# A nanobody against an esterase from Wolinella succinogenes

The nanobody covers a patch of helices and neighboring loops on an esterase from Wolinella succinogenes, where aromatic and aliphatic side chains lie among polar ones. Every structure and outcome here is a computed prediction, and none comes from a laboratory measurement.

Target sequence: MHFLYIHGFASSGESHKAKALKAGLAPYEVMTPTLSYVPSLAFQTLRQLVDESLAQKEELTLIGASLGGYYATQLSWLYNLKAILINPAITPYETLKLAIGEIINYSTKERFLWTHAHLEELKTLYTPHPDESKLLLLLQKGDELLNYLDALKRFPKAKNIIEEGGNHQFQGIERHIEMILHFAKGEDA

Starting nanobody sequence: EVQLVESGGGQVETGGSLRLSCQASGSTSSIYNMAWFRQRPGKEREFVATIYIVRGSTTYGSSVKGRFTISRDNAKSTVYLQMNSLKPEDTAVYYCYAKEVTTESWGQGTQVTVSS

Here is the predicted structure of the unmutated complex.
Amino acid sequence: MHFLYIHGFASSGESHKAKALKAGLAPYEVMTPTLSYVPSLAFQTLRQLVDESLAQKEELTLIGASLGGYYATQLSWLYNLKAILINPAITPYETLKLAIGEIINYSTKERFLWTHAHLEELKTLYTPHPDESKLLLLLQKGDELLNYLDALKRFPKAKNIIEEGGNHQFQGIERHIEMILHFAKGEDA
Amino acid sequence: EVQLVESGGGQVETGGSLRLSCQASGSTSSIYNMAWFRQRPGKEREFVATIYIVRGSTTYGSSVKGRFTISRDNAKSTVYLQMNSLKPEDTAVYYCYAKEVTTESWGQGTQVTVSS
């Protein structure tokens, strides 16, 4: 069993969640790439990593946080992969309009320009027909950036764990390592 | 662009069988999965079955699992839906679907009518 962690907007593969997942899911391999802020380039990188893993006949499960959950949803549909979605972004092409302009990556401190063209790229990556049986939602009601109810409305048939309180960063992901493993190793229908 | 053409629809009695075909043409090497959806009278379009190109795996809607089989002709960009043990509730327009990275394509649909 292998895992691919997909970080959120203005984050990296060196984030707290990425490190916590690597430690908690050991000895299973967790890939934690740092992706381009450009959605088409980020998604191309993800497709290449998935293609390589599947070519080596590895069992792969996706874990996506925020914007990474949006990418994971489409990879799940394209490749028939299970995905754990942590406080996922549902309509990032709308919510990230607020980020138009110069952005500083919180993890790497790199500067980049977020544009309307990037929002259009996100629209093209929308998954209209996800297989919700492949999805596990991890949601915190205290998420100050995204309303957890939007995720429940988007994926009404997906399995979910909803915690009281919390925040967008999903502090305490370590509490869910056993559920992540159980879902990833669960019976394929 | 990918173009999809369905065939094989028609009328059949309860308990009978039909085989639907979907021929894909155009940029077919970029397809990740092909699927069948259906729209029953007065209902929204619903998922029936998917075949995944990279993994070769298949998935089915709960109402058709065990009765329907999706398959692909590797030499011809053609996907089939073998429908066995048909029931009146399987009466619908069946649509072929193909997904590329940024686009999806739909066929025009083929009518399947199951009489009692």

Residues are numbered sequentially along each chain, without an antibody numbering scheme. Each trial makes one mutation in the baseline, the best nanobody so far, and is judged against it.

## The CDR2 loop

What does p.Thr50Val do in CDR2?

Predicted affinity increases, and Val50 joins the baseline. Both threonine and valine rest against the target's Trp77. They are similar in shape, but valine has a methyl in place of the hydroxyl, which probably makes it a better neighbor for the largely nonpolar indole ring.

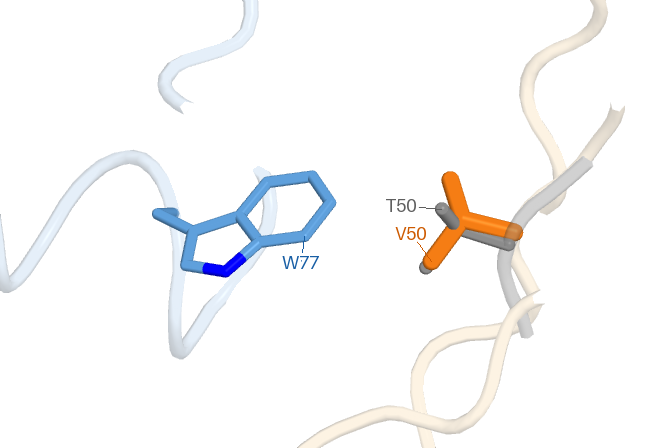
The p.Thr50Val mutation, with the old side chain in gray, the new one in orange and target Trp77 in blue. The close-ups each come from a single predicted structure, whose polar contacts are dashed; a bond that most other predictions lack is treated as absent in the text.

How does p.Ile53Ser fare?

It ranks better and is carried forward. Neither side chain has a steady contact with the target, and the binder's Arg55 loses touch with target Leu54, so the contacts do not explain the gain.

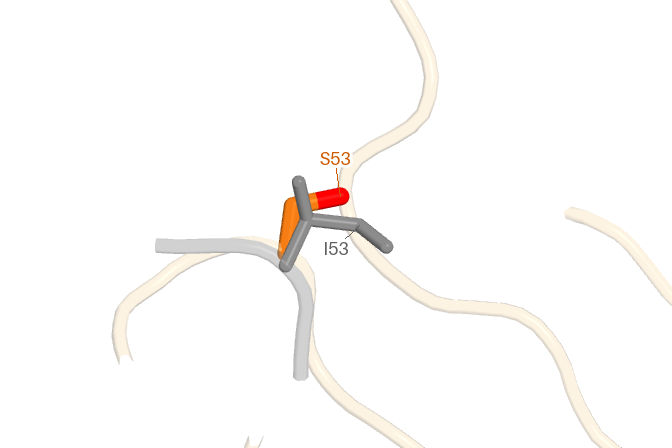
The p.Ile53Ser mutation, with no target residue near enough to draw.

What follows from p.Tyr52His?

Predicted affinity decreases sharply, so Tyr52 stays. The tyrosine lies against target Trp77, Leu78, Tyr79 and Asn80. Histidine hydrogen-bonds to the Trp77 backbone but keeps only the packing against Asn80, and the binder's Tyr97 loses its hydrogen bond to Trp77. The new bond seems a poor trade for the broad cover of the larger ring.

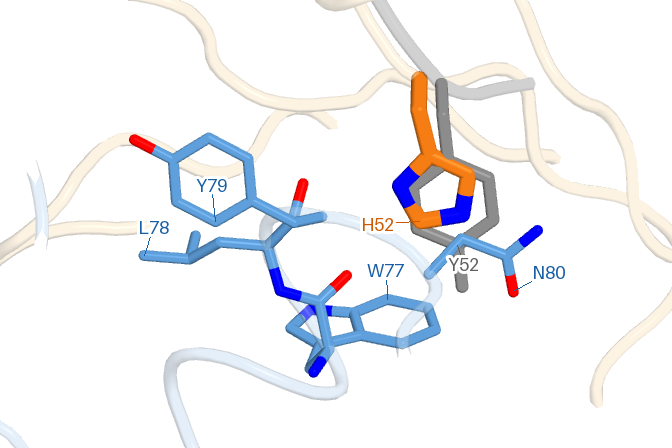
The p.Tyr52His mutation beside target Trp77, Leu78, Tyr79 and Asn80.

What is the effect of p.Ser57Asp?

It is expected to help, and Asp57 enters the baseline. Like serine, aspartate hydrogen-bonds to target Asn80, and the binder's Arg55 regains its contact with target Leu54. The carboxylate may be a stronger hydrogen-bond acceptor, or it may help position Arg55.

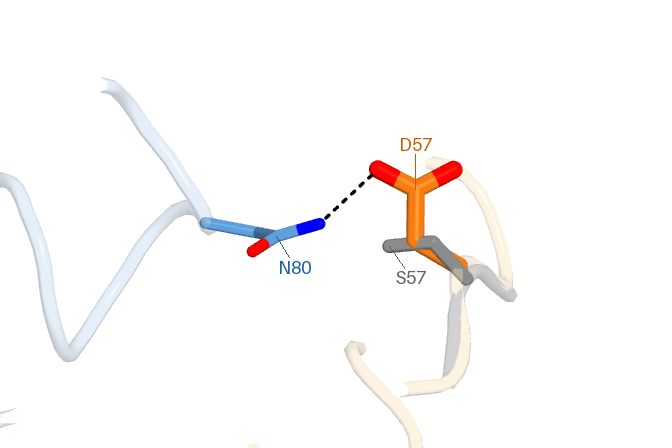
The p.Ser57Asp mutation beside target Asn80.

How does p.Tyr52His behave with Asp57 present?

It again ranks far worse and is dropped. Histidine once more bonds to the backbone of target Trp77 and touches Asn80, giving up the rest of the tyrosine's packing. This time the binder's Val54 and Lys99 lose contact with target Leu54 and Leu78, respectively. These secondary losses differ between the two trials, which points to the missing tyrosine contacts as the common cause.

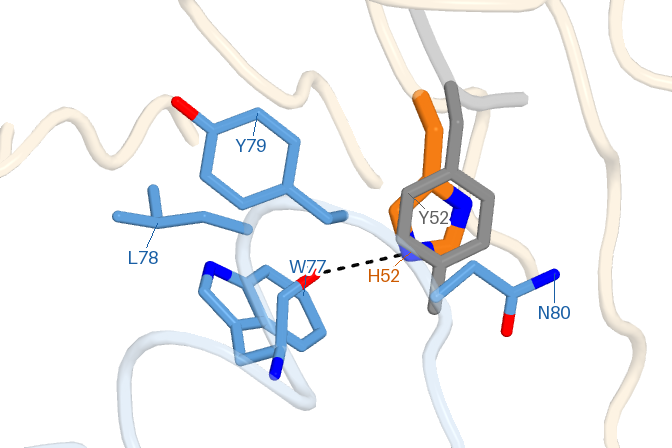
The p.Tyr52His mutation with target Trp77, Leu78, Tyr79 and Asn80.

What happens with p.Val50Tyr?

The mutation is predicted to be strongly deleterious, and Val50 remains. Valine sits against target Trp77, whereas the tyrosine variant cannot be placed reliably on the target. A bulky ring may simply not fit this space.

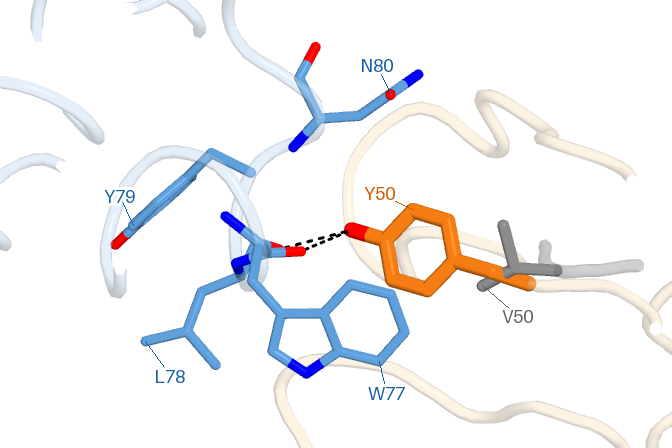
The p.Val50Tyr mutation near target Trp77, Leu78, Tyr79 and Asn80.

And what of p.Val50Thr?

Restoring the starting residue ranks worse, so the baseline keeps valine. Threonine still touches target Trp77, but the binder's Tyr52 no longer does. Taken together, the variants at position 50 suggest a site suited to a side chain that is both small and nonpolar.

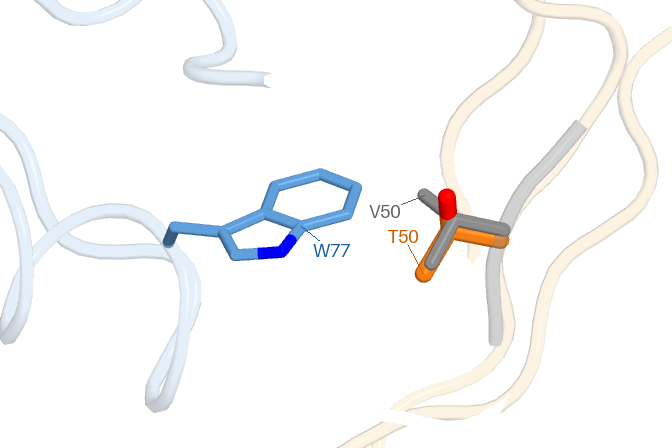
The p.Val50Thr mutation beside target Trp77.

## Where CDR1 and CDR3 meet the target

What does p.Lys99His do in CDR3?

It is expected to hurt badly and is set aside. Lys99 lies along target Trp77 and Leu78, while the histidine variant has no dependable modelled arrangement. Lysine's long, flexible hydrocarbon stem may follow this surface in a way that a shorter, rigid ring cannot.

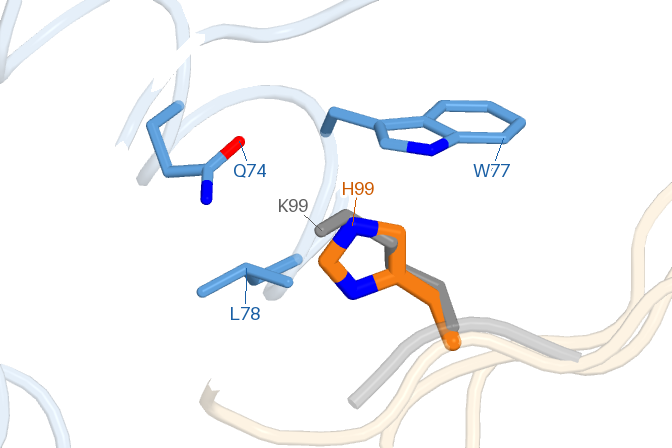
The p.Lys99His variant laid onto the baseline's pose, with target Gln74, Trp77 and Leu78.

How does p.Tyr32Val fare in CDR1?

Predicted affinity decreases steeply, and Tyr32 is retained. The tyrosine hydrogen-bonds to target Arg47 and nestles against Leu78 and Tyr79. With valine, the nanobody's position is uncertain. Its side chain cannot form that bond and is probably too short to supply the same packing.

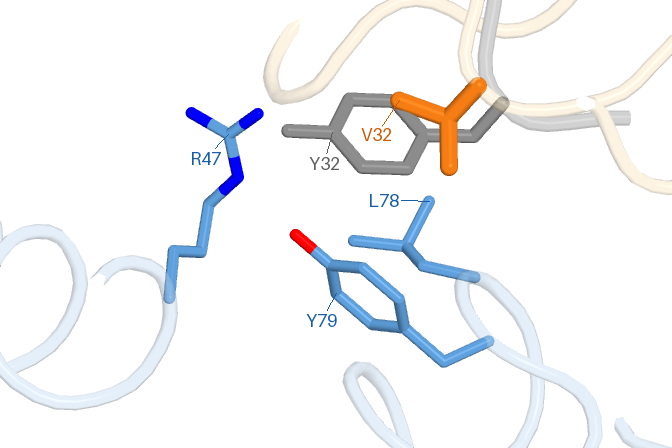
The p.Tyr32Val mutation near target Arg47, Leu78 and Tyr79.

What comes of p.Thr102His in CDR3?

The mutation is predicted to be neutral, and the baseline keeps Thr102. Both residues touch target Thr124, and histidine adds a hydrogen bond to it. That bond may do little more than replace one with water, which would leave no net gain.

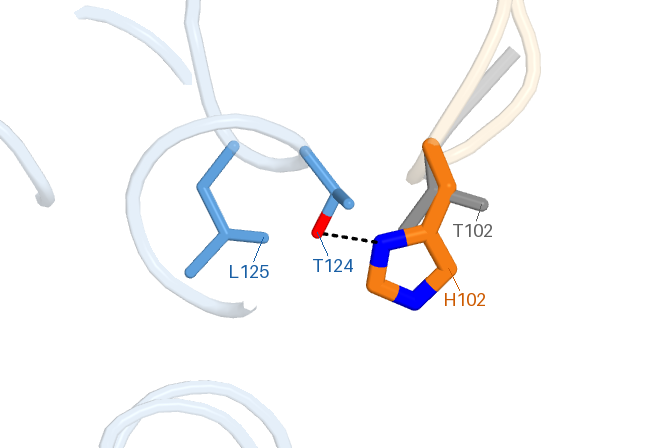
The p.Thr102His mutation beside target Thr124 and Leu125.

How does the design respond to p.Tyr32Asp?

It ranks far worse, leaving the baseline unchanged. Aspartate could in principle pair with target Arg47, the tyrosine's hydrogen-bond partner, but no trustworthy complex emerges. A short, charged side chain is probably a poor substitute for a ring beside target Leu78 and Tyr79.

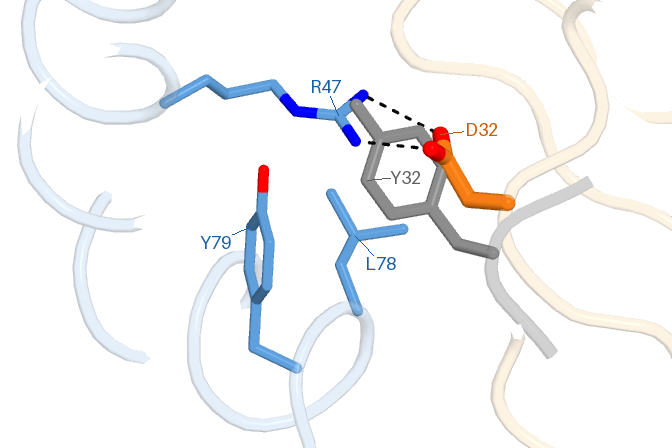
The p.Tyr32Asp mutation near target Arg47, Leu78 and Tyr79.

What about p.Tyr97Arg in CDR3?

A large decrease in predicted affinity rules it out. Tyr97 hydrogen-bonds to target Trp77 and presses against both Trp77 and His129. The arginine variant's placement is too uncertain to show contacts. Although arginine can donate hydrogen bonds, a flexible, charged chain probably suits these two target rings less well than tyrosine does.

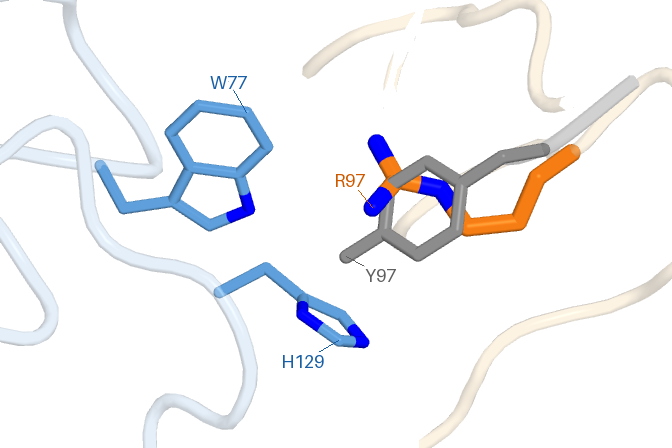
The p.Tyr97Arg mutation with target Trp77 and His129.

## Around target Trp77, Leu78 and Tyr79

What does p.Tyr52Arg do in CDR2?

It is predicted to be highly deleterious and is not kept. Like histidine, arginine bonds to the backbone of target Trp77 and touches Asn80, but loses the tyrosine's packing against Trp77, Leu78 and Tyr79. The binder's Lys99 gains a contact with target Pro128, while its Tyr32 loses hold of target Arg47, Leu78 and Tyr79. The ring at position 52 may therefore help seat CDR1 as well.

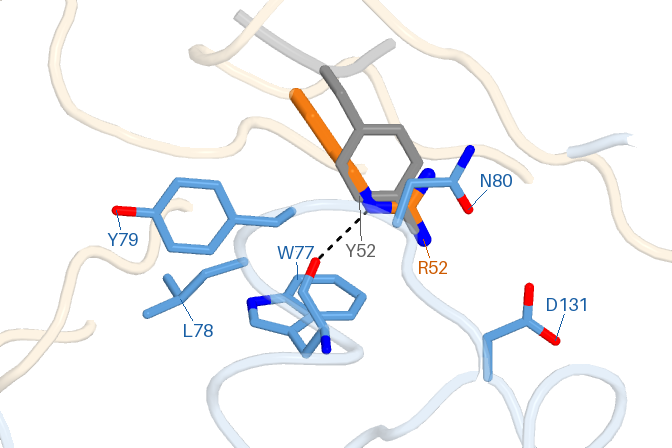
The p.Tyr52Arg mutation among target Trp77, Leu78, Tyr79, Asn80 and Asp131.

Where does p.Lys99Asn leave the design?

It ranks far worse, so Lys99 stays in CDR3. The variant yields no convincing model of the complex. Asparagine is short and polar and, like histidine, probably cannot reproduce lysine's reach across target Trp77 and Leu78. Neither trial separates the role of length from that of charge.

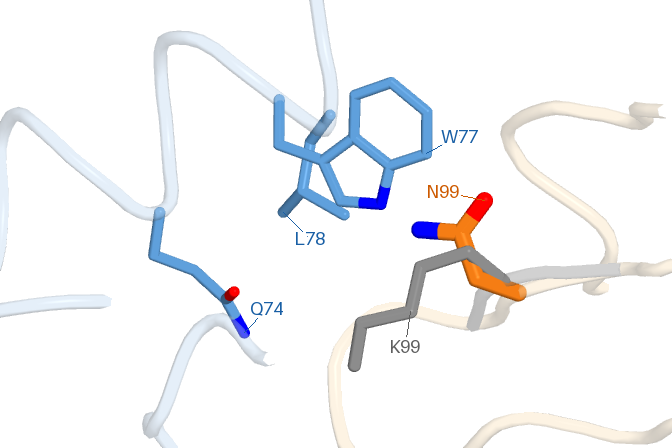
The p.Lys99Asn variant laid onto the baseline's pose, with target Gln74, Trp77 and Leu78.

What is the result of p.Tyr32Leu in CDR1?

Predicted affinity decreases, though less than with valine or aspartate, and tyrosine stays. Leucine preserves the contacts with target Leu78 and Tyr79 but lacks the hydrogen bond to Arg47. The binder's Tyr52 and Lys99 also lose their packing against target Trp77. Sufficient nonpolar bulk appears to do part of tyrosine's job.

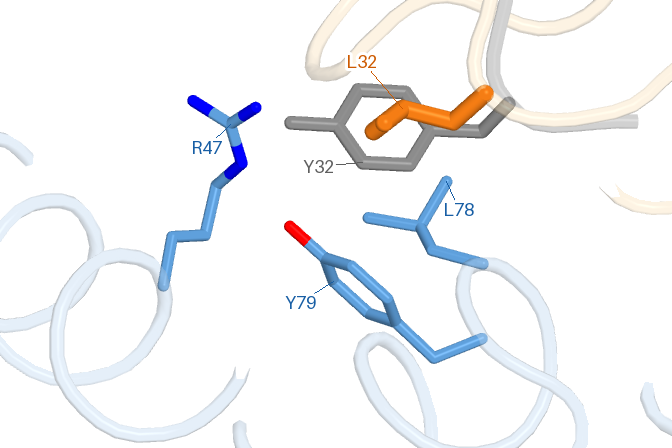
The p.Tyr32Leu mutation near target Arg47, Leu78 and Tyr79.

How does p.Asn33Trp fare, one position along?

It is expected to hurt greatly, and Asn33 is retained. Asparagine fits against target Trp77 and hydrogen-bonds to its backbone. With tryptophan, the prediction settles on no clear binding mode. The much larger side chain probably crowds the site and forfeits the backbone bond.

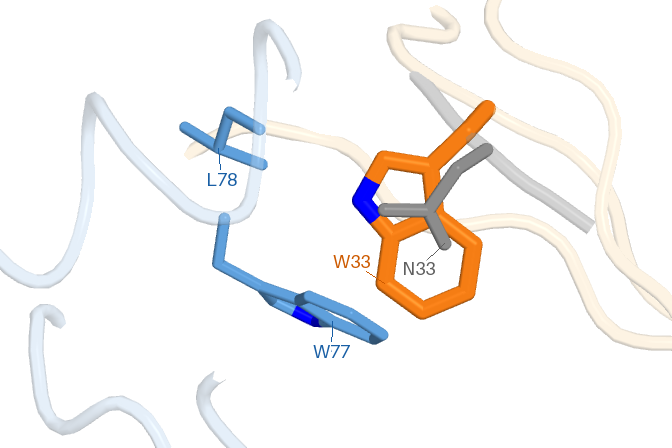
The p.Asn33Trp mutation beside target Trp77 and Leu78.

What happens with p.Tyr32Ser?

The variant ranks far worse and is discarded. Its position on the target is unresolved. Serine has a hydroxyl, as tyrosine does, but without the ring it probably neither reaches target Arg47 nor covers Leu78 and Tyr79.

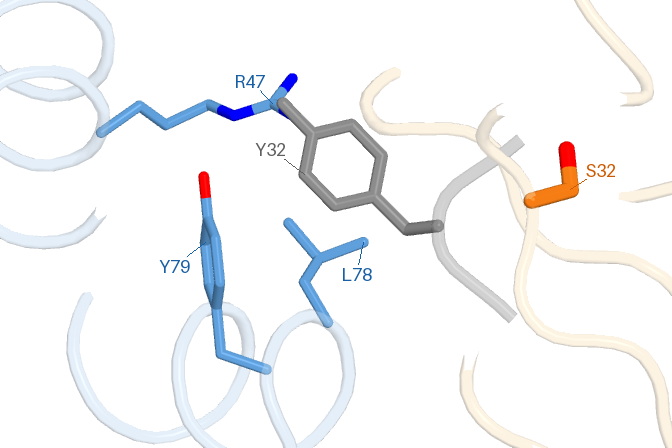
The p.Tyr32Ser mutation near target Arg47, Leu78 and Tyr79.

## The whole interface

The best design carries p.Thr50Val/p.Ile53Ser/p.Ser57Asp, all in CDR2. It ranks far better than the starting nanobody, and its interface is predicted with confidence.

Final nanobody sequence: EVQLVESGGGQVETGGSLRLSCQASGSTSSIYNMAWFRQRPGKEREFVAVIYSVRGDTTYGSSVKGRFTISRDNAKSTVYLQMNSLKPEDTAVYYCYAKEVTTESWGQGTQVTVSS

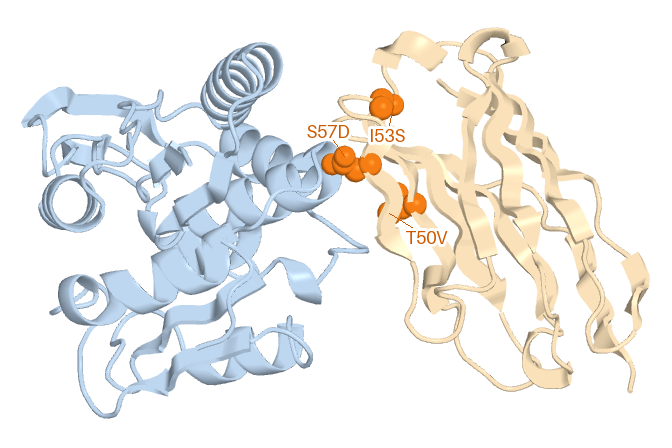
The final complex, with the target in pale blue, the binder in pale orange and the side chains that differ from the start as orange spheres.

The predictions favor a binder that surrounds target Trp77 and covers the neighboring Leu78 and Tyr79. On the nanobody, that means tyrosines at 32, 52 and 97 for broad packing, with those at 32 and 97 also hydrogen-bonding to target Arg47 and Trp77, respectively. It also means a compact asparagine at 33 to bond with the target's backbone, a small nonpolar valine at 50 and a long lysine at 99. Aspartate is preferred to serine at 57, facing target Asn80. Serine is preferred to isoleucine at 53 for reasons the contacts leave open, and 102 accepts either threonine or histidine.

The predictions disfavor bulky rings at binder positions 33 and 50, shorter side chains at 99, and smaller or charged replacements for the three tyrosines, even when a replacement brings a new hydrogen bond.